# Fitting a helical minibinder to a monooxygenase surface

A surface rich in alanine and glycine gives a binder few side chains to grip. This site, on an antibiotic biosynthesis monooxygenase from Myxococcota, mixes such residues with larger nonpolar ones and scattered charges, mostly on helices. A binder has to cover the greasy parts without stranding the polar ones.

The target: MNEEIVWTLDGDIREGKQDELRALLSRASESVESEEAGTLGWEMFLSEDGTKLHALERYADSKAALAHLGGFAKIAKDFMAMVEVTGFAVYGAASEELRAAIADWQPRYHAPFGGFRR

The starting binder: MSAEQLVAKLMKLFFKLARKKPDSPDVDELYDEFQRFYNKYKNGEPINEEDLEEAVRRAEEIVER

Co-folded model of the target and the binder:
């Protein structure tokens, strides 16, 4: 059974914060890659006009996603000071605990329906 | 509520506060409390359920004010 959780996050980058955000996310990416074995992908994308962040994140299971949120808490206030989150989409069968943890973000949930991931 | 559910709720309240009031010193206080219980839960260490329930109630009050 595929237990993987993928999610995407959209956000408006606050005026003047793009460079600061890039530096924050670069440091966070290094920490995630070295410390979180269950975070299988953690990729940050910028809109063509440079004003919006789009995150694409892949987790081995719901516990790995929760563990990432635990680690992300360390930089959460800095991130929120730079980004207004505007969208959140979740793919996979998220556990009750994960759903509870992210409920205030109003995620749009999508169940597996076909296809594959390597 | 199980310990897992209470830790998830504490995590939710922390992120809600951090999003709503990122510059508030309450964010730092809630971070410390959340991390203490989360680390115990993550490591399989015993958690006093009454202490965790009290932590959640305090977090709810902080977020609401």
């Amino acid at each position: 059974m595929n237990e993987e959780i993928v999610w995407t996050l959209d956000g408006d980058i606050r005026e003047g914060k793009q460079d600061e955000l890039r530096a924050l996310l670069s440091r966070a990416s290094e920490s995630v890659e070295s410390e979180e074995a269950g975070t299988l992908g953690w990729e940050m994308f910028l809109s063509e006009d440079g004003t919006k962040l789009h995150a694409l994140e892949r987790y081995a299971d719901s516990k790995a996603a929760l563990a990432h949120l635990g680690g992300f808490a360390k930089i959460a206030k800095d991130f929120m000071a730079m980004v207004e989150v505007t969208g959140f989409a979740v793919y996979g069968a998220a556990s009750e605990e994960l759903r509870a943890a992210i409920a205030d973000w109003q995620p749009r949930y999508h169940a597996p329906f076909g296809g594959f991931r390597r | 509520m199980s310990a897992e559910q209470l830790v998830a709720k504490l995590m939710k309240l922390f992120f809600k506060l951090a999003r709503k009031k990122p510059d508030s010193p309450d964010v730092d206080e809630l971070y410390d409390e959340f991390q203490r219980f989360y680390n115990k839960y993550k490591n399989g260490e015993p958690i006093n359920e009454e202490d965790l329930e009290e932590a959640v109630r305090r977090a709810e009050e902080i977020v609401e004010r």

The binder faced the site with two helices and a connecting loop. It was 65 residues long, so any higher residue number belongs to the target, and all edits were to the binder. Each mutant was built from and compared with the parent, the best design up to that point. Every structure and outcome here was predicted by computer, with no experimental check.

1. Phe14→Trp + Arg19→Asn. In the first helix, Phe14 lay against target Ala73 and Ala76, while Arg19 touched Met80 and Trp105 and hydrogen-bonded to the Val85 backbone. The pair was predicted to be very harmful. No reliable binding pose emerged, leaving it unclear whether the bulkier ring or the shorter polar side chain was responsible.

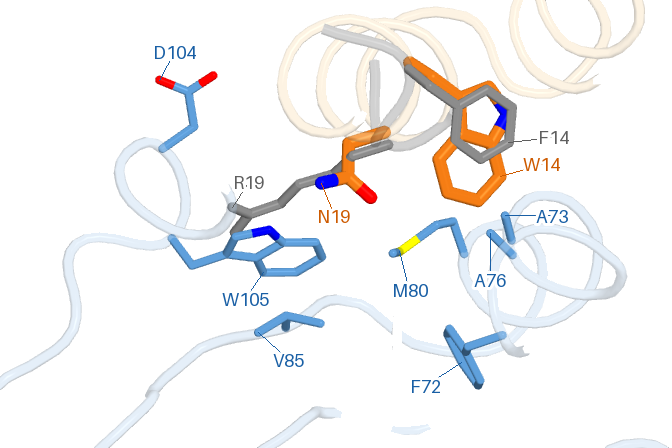
Arg19→Asn and Phe14→Trp laid onto the parent's pose near Ala73, Ala76, Met80, Val85 and Trp105, with old side chains gray, new ones orange and target residues blue. Dashes in these pictures mark polar contacts in a single prediction; only those that persist from model to model count as bonds in the text.

2. Glu4→Gln + Ala8→Ile. Both first-helix residues touched target Glu97, with Glu4 placing one negative charge beside another. Predicted affinity increased greatly, and this mutant became the parent. Gln4 only grazed Glu97, while Ile8 extended to Ala100 and Ala101. Relief of repulsion and added nonpolar burial may both have contributed.

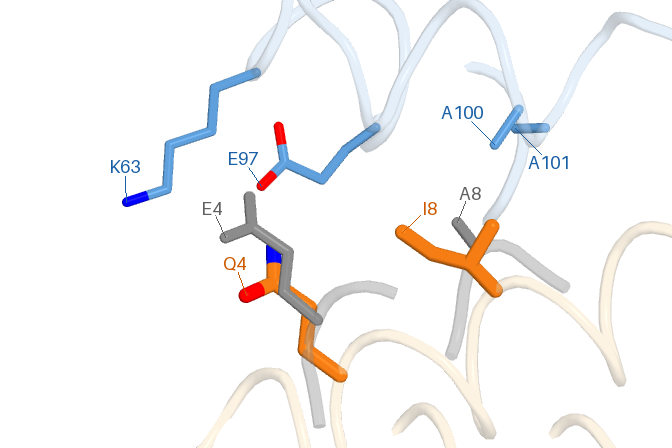
Ala8→Ile and Glu4→Gln with target Glu97, Ala100 and Ala101.

3. Lys16→Arg + Phe34→Met. Lys16 brushed target Asp104, and Phe34, in the second helix, rested on Ala73. The edits were predicted to be harmless but no improvement, so the parent stayed. Arg16 formed a salt bridge with Asp104 and Met34 nearly let go of Ala73, perhaps offsetting each other.

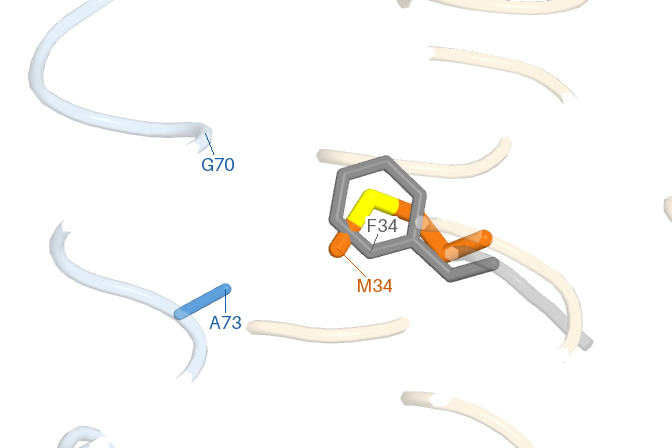
Phe34→Met with target Gly70 and Ala73.

4. Gln4→Leu + Gln35→Leu. Gln4 skimmed target Glu97, and second-helix Gln35 hydrogen-bonded to the Gly70 backbone. This was expected to hurt badly. Leu4 added no contact, Leu35 found no lasting partner, and Arg19 lost its bond to Val85. Leucine's side chain cannot hydrogen-bond, which may account for part of the loss.

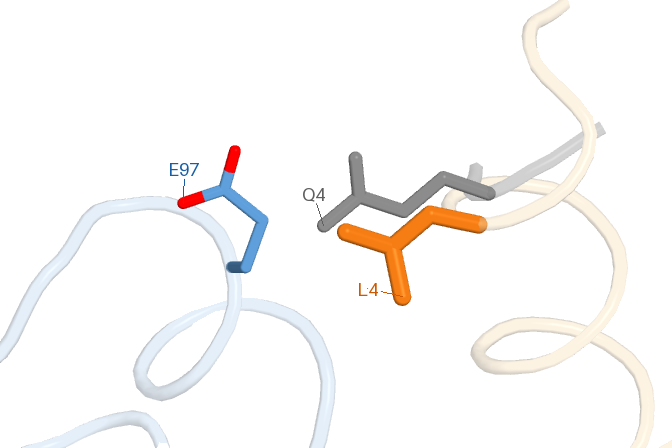
Gln4→Leu with target Glu97.

5. Lys12→Tyr + Phe14→Leu. Lys12, in the first helix, touched target Ala101, and Phe14 covered Ala73 and Ala76. Predicted affinity was essentially unchanged, and neither edit was kept. Tyr12 spread onto Ala103 and Asp104, while Leu14 kept only a faint contact with Ala73, so gains and losses may have balanced.

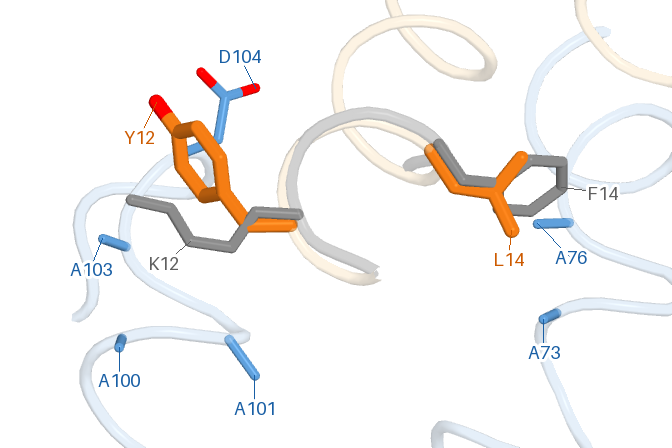
Lys12→Tyr and Phe14→Leu with target Ala73, Ala76, Ala101, Ala103 and Asp104.

6. Tyr31→Trp + Tyr38→Ile. On the second helix, Tyr31 lay over target Ala73 and Lys74, and Tyr38 over Gly70. The mutant was predicted to destabilize the complex severely. Both replacements kept those partners, but Arg19 lost its Val85 bond and Pro22 left Lys77. The altered shapes may have changed how the binder sat.

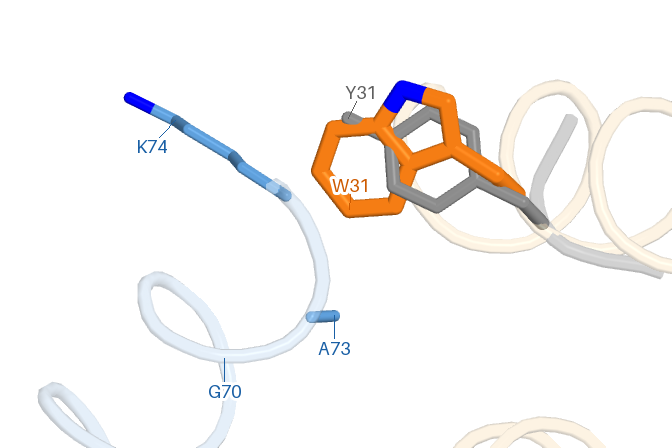
Tyr31→Trp with target Gly70, Ala73 and Lys74.

7. Ile8→Leu + Arg19→His + Asp28→Asn. Ile8 spanned target Glu97, Ala100 and Ala101; Arg19 reached Met80, Val85 and Trp105; and second-helix Asp28 formed a salt bridge with Lys77. Predicted affinity fell steeply. Leu8 retained only Glu97, His19 only Met80, and neutral Asn28 scarcely met Lys77. Any of these losses could have mattered.

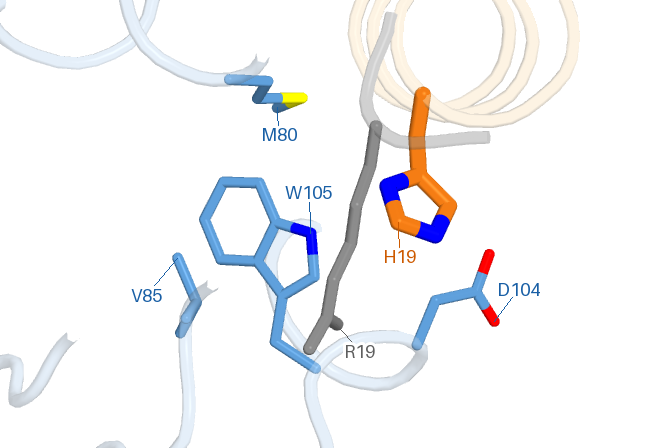
Arg19→His with target Met80, Val85, Asp104 and Trp105.

8. Gln4→Glu + Phe14→Tyr. Gln4 sat at the edge of target Glu97, and Phe14 against Ala73 and Ala76. The combination was predicted to be harmful. Tyr14 kept both alanines and added a hydrogen bond to the Ala73 backbone, but Glu4 restored the like-charge pairing, a plausible cause.

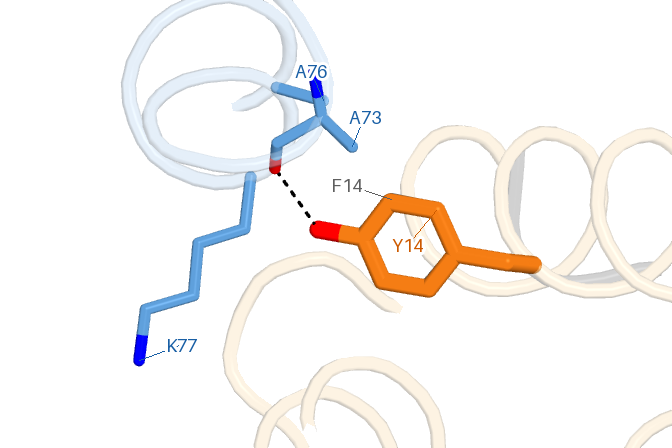
Phe14→Tyr with target Ala73, Ala76 and Lys77.

9. Gln4→Arg + Met11→Gln + Gln35→Arg. Gln4 grazed target Glu97, first-helix Met11 touched Leu69, and Gln35 bonded to the Gly70 backbone. Predicted affinity decreased. Arg4 gained a salt bridge with Glu97 and Arg35 preserved the backbone bond. Gln11, however, put a polar amide against Leu69, where shedding its water may have been costly.

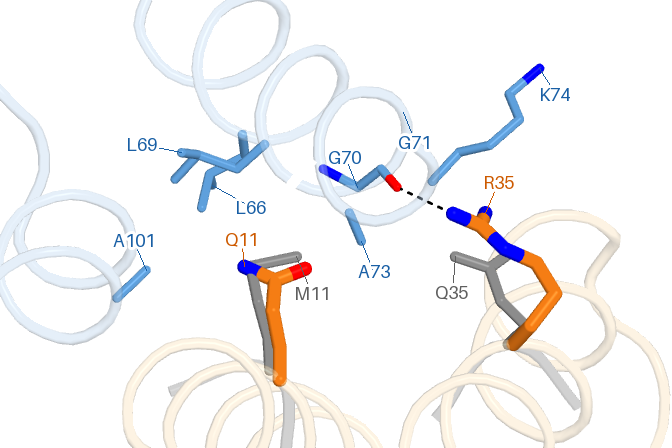
Met11→Gln and Gln35→Arg with target Leu66, Leu69, Gly70 and Lys74.

10. Gln4→Asn + Met11→Leu + Arg19→Val. The old residues met target Glu97, Leu69 and the Met80/Val85/Trp105 cluster, respectively. Together the edits were expected to hurt a great deal. Asn4 lost contact, Leu11 touched both Leu69 and Gly70, and Val19 held only Trp105. Valine lacks arginine's reach and hydrogen-bond donors, making it a likely suspect.

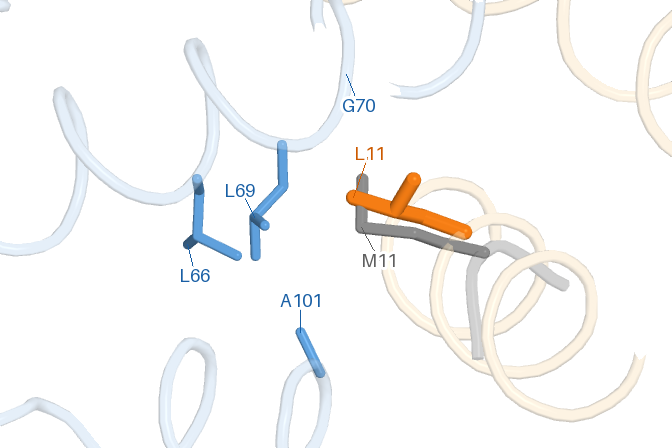
Met11→Leu with target Leu66, Leu69, Gly70 and Ala101.

11. Met11→Leu + Tyr38→Met. Met11 leaned on target Leu69, and Tyr38 covered Gly70. This pair was predicted to destabilize the complex. Leu11 again added Gly70, but Met38 made no persistent contact and Gln35 lost its backbone bond. A flat ring may suit the exposed backbone at glycine better than an aliphatic chain does.

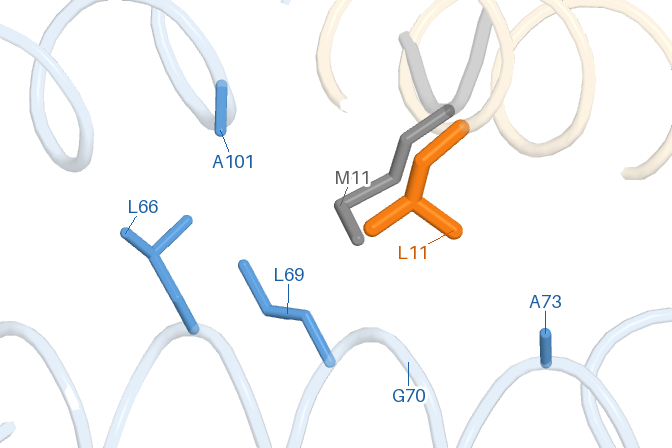
Met11→Leu with target Leu69, Gly70 and Ala73.

12. Gln4→Tyr + Lys12→Met + Phe15→Thr. Gln4 brushed target Glu97, Lys12 touched Ala101, and first-helix Phe15 nestled among Leu69, Phe72, Ala73 and Ala76. Predicted affinity dropped sharply. The binder shifted, bringing Tyr4 to the backbone around Leu66 and Gly70, Met12 to Ile102 and Trp105, and Thr15 to Met80 and Trp105. Small, polar threonine probably could not hold the nonpolar patch.

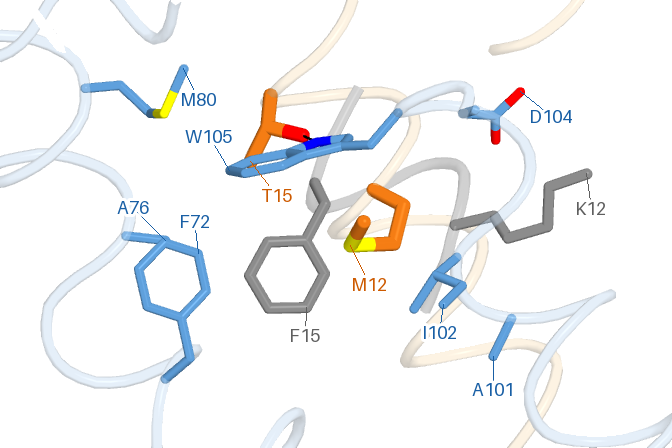
Phe15→Thr and Lys12→Met with target Phe72, Met80, Ile102 and Trp105.

13. Phe14→Leu + Tyr31→Asn. Both rings touched target Ala73, with Phe14 also on Ala76 and Tyr31 on Lys74. The edits were expected to hurt. Leu14 made little contact, and Asn31 traded packing for a hydrogen bond to the Ala73 backbone. Since Leu14 had been tolerated in mutant 5, losing Tyr31 seems the likelier cause.

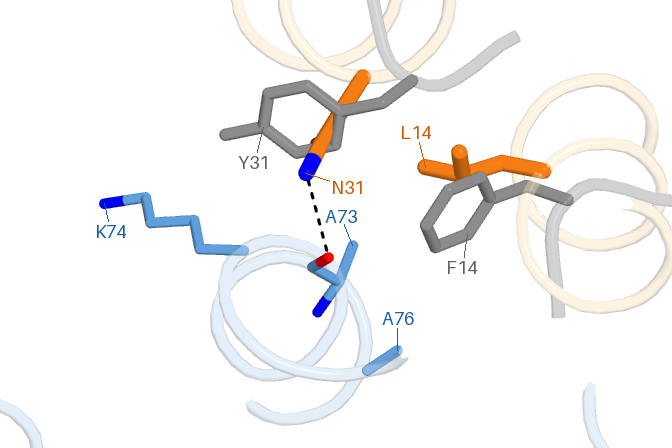
Tyr31→Asn and Phe14→Leu with target Ala73, Lys74 and Ala76.

14. Val27→Ala + Tyr31→Leu. Val27, early in the second helix, touched target Lys77, while Tyr31 lay across Ala73 and Lys74. A decrease in affinity was predicted. The smaller replacements kept the same partners but may have buried less surface, and Gln35 lost its bond to Gly70.

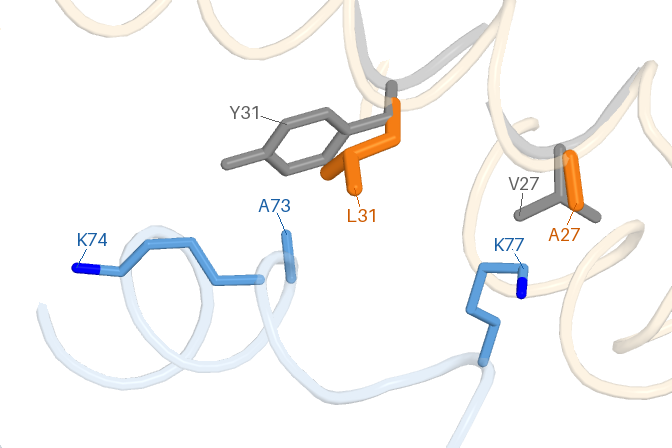
Tyr31→Leu and Val27→Ala with target Ala73, Lys74 and Lys77.

15. Pro22→Val + Phe34→Met. Pro22, in the loop, sat against target Lys77, Met80 and Ala81, and Phe34 against Ala73. The mutant was predicted to be highly harmful, and its position on the target could not be modelled with confidence. Met34 had been tolerated in mutant 3, which casts suspicion on removing proline, whose ring restrains the backbone.

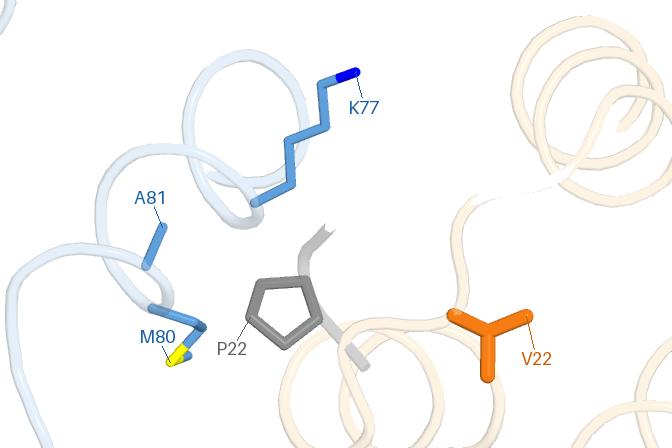
Pro22→Val laid onto the parent's pose, with target Lys77, Met80 and Ala81.

16. Lys12→Met + Ala18→Met + Arg19→Met. Along the first helix, Lys12 touched target Ala101, Ala18 touched Ala76, and Arg19 met Met80, Trp105 and the Val85 backbone. Strong destabilization of the complex was predicted. Met12 stayed on Ala101, Met18 added Lys77 and Met80, and Met19 packed but lost the backbone bond. That loss, or crowding at position 18, could explain the result.

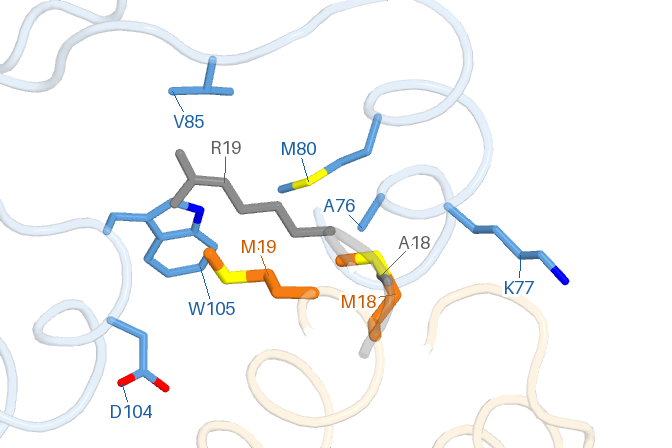
Arg19→Met and Ala18→Met with target Ala76, Lys77, Met80, Val85 and Trp105.

17. Ile8→Arg + Lys12→Val + Phe15→Ile. Ile8 covered target Glu97, Ala100 and Ala101, Lys12 shared Ala101, and Phe15 occupied the patch around Leu69 and Phe72. Predicted affinity decreased greatly. Arg8 paired with Glu97 but left the alanines, Val12 kept Ala101, and Ile15 touched Phe72 and Trp105 but missed Leu69. Valine and isoleucine branch close to the backbone and may have fitted poorly here.

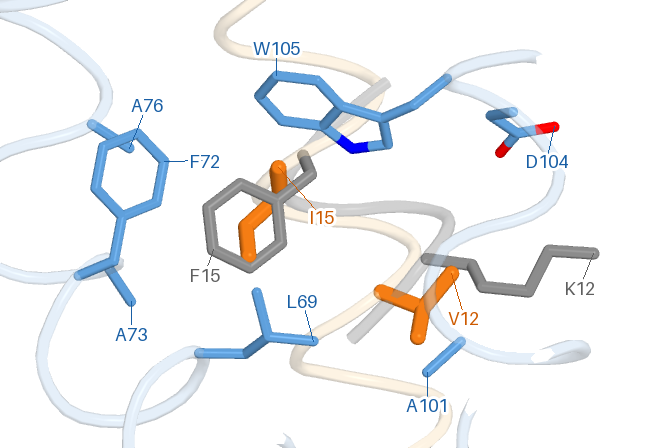
Phe15→Ile and Lys12→Val with target Leu69, Phe72, Ala101 and Trp105.

18. Met11→Leu + Lys12→Ala + Phe15→Leu. Met11 touched target Leu69, Lys12 touched Ala101, and Phe15 contacted Leu69, Phe72, Ala73 and Ala76. The set was predicted to be helpful and became the new parent. Leu11 added Gly70, Ala12 kept Ala101, and Leu15 held Leu69 and Phe72. Lys16 gained a salt bridge with Asp104, and Arg19 now also packed against Val85. These compact, helix-friendly residues may jointly have let the helix settle better.

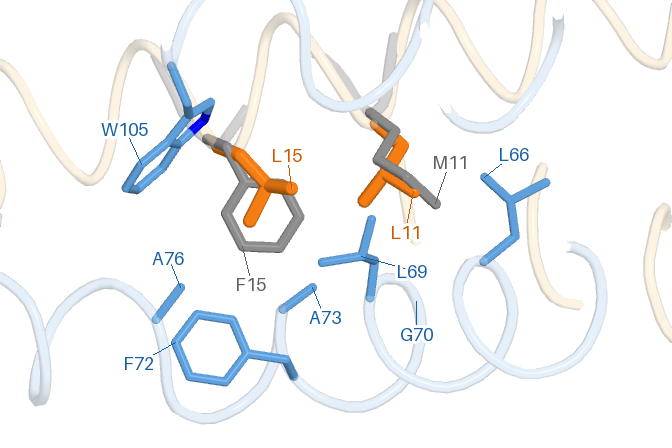
Phe15→Leu and Met11→Leu with target Leu69, Gly70, Phe72 and Ala73.

19. Gln4→Asn + Lys16→Arg + Pro22→Gln. Gln4 skimmed target Glu97, Lys16 paired with Asp104, and Pro22 rested on Lys77, Met80 and Ala81. These edits were expected to hurt. Asn4 and Arg16 behaved like their predecessors, while Gln22 bonded to the Met80 backbone but left Lys77. Losing proline's stiffness and fit is again a plausible explanation.

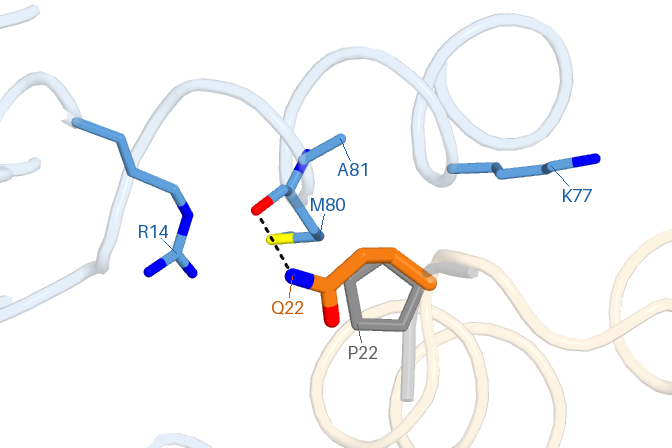
Pro22→Gln with target Lys77, Met80 and Ala81.

The best design was mutant 18, carrying Glu4→Gln + Ala8→Ile + Met11→Leu + Lys12→Ala + Phe15→Leu. Its predicted affinity was far above the starting binder's, and its interface was modelled with confidence.

The final binder: MSAQQLVIKLLALFLKLARKKPDSPDVDELYDEFQRFYNKYKNGEPINEEDLEEAVRRAEEIVER

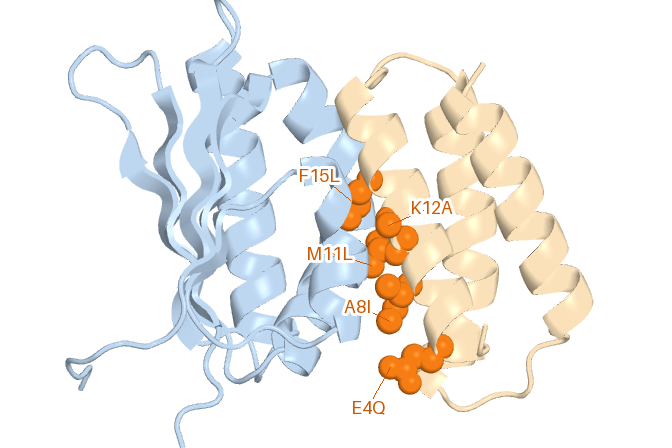
The final complex, with the target pale blue, the binder pale orange and side chains that differ from the start as orange spheres.

Because edits always came in groups, preferences at single positions remain inferences. The predictions favored a nonpolar face on the binder's first helix: Ile8 and Ala12 against target Ala101, Leu11 against Leu69 and Gly70, and Leu15 against Leu69 and Phe72. They also favored keeping the binder's Arg19 to reach the Val85 backbone, Pro22 beside Met80, and the flat rings of Tyr31 and Tyr38 over Ala73 and Gly70. Opposite charges completed the modelled interface, with binder Lys16 facing Asp104 and Asp28 facing Lys77.

The predictions argued against an acid at binder position 4, polar residues at 11 or 15, threonine or isoleucine at 15, and replacing Arg19, Pro22 or either of those tyrosines. A new salt bridge or hydrogen bond was not enough when packing elsewhere was given up.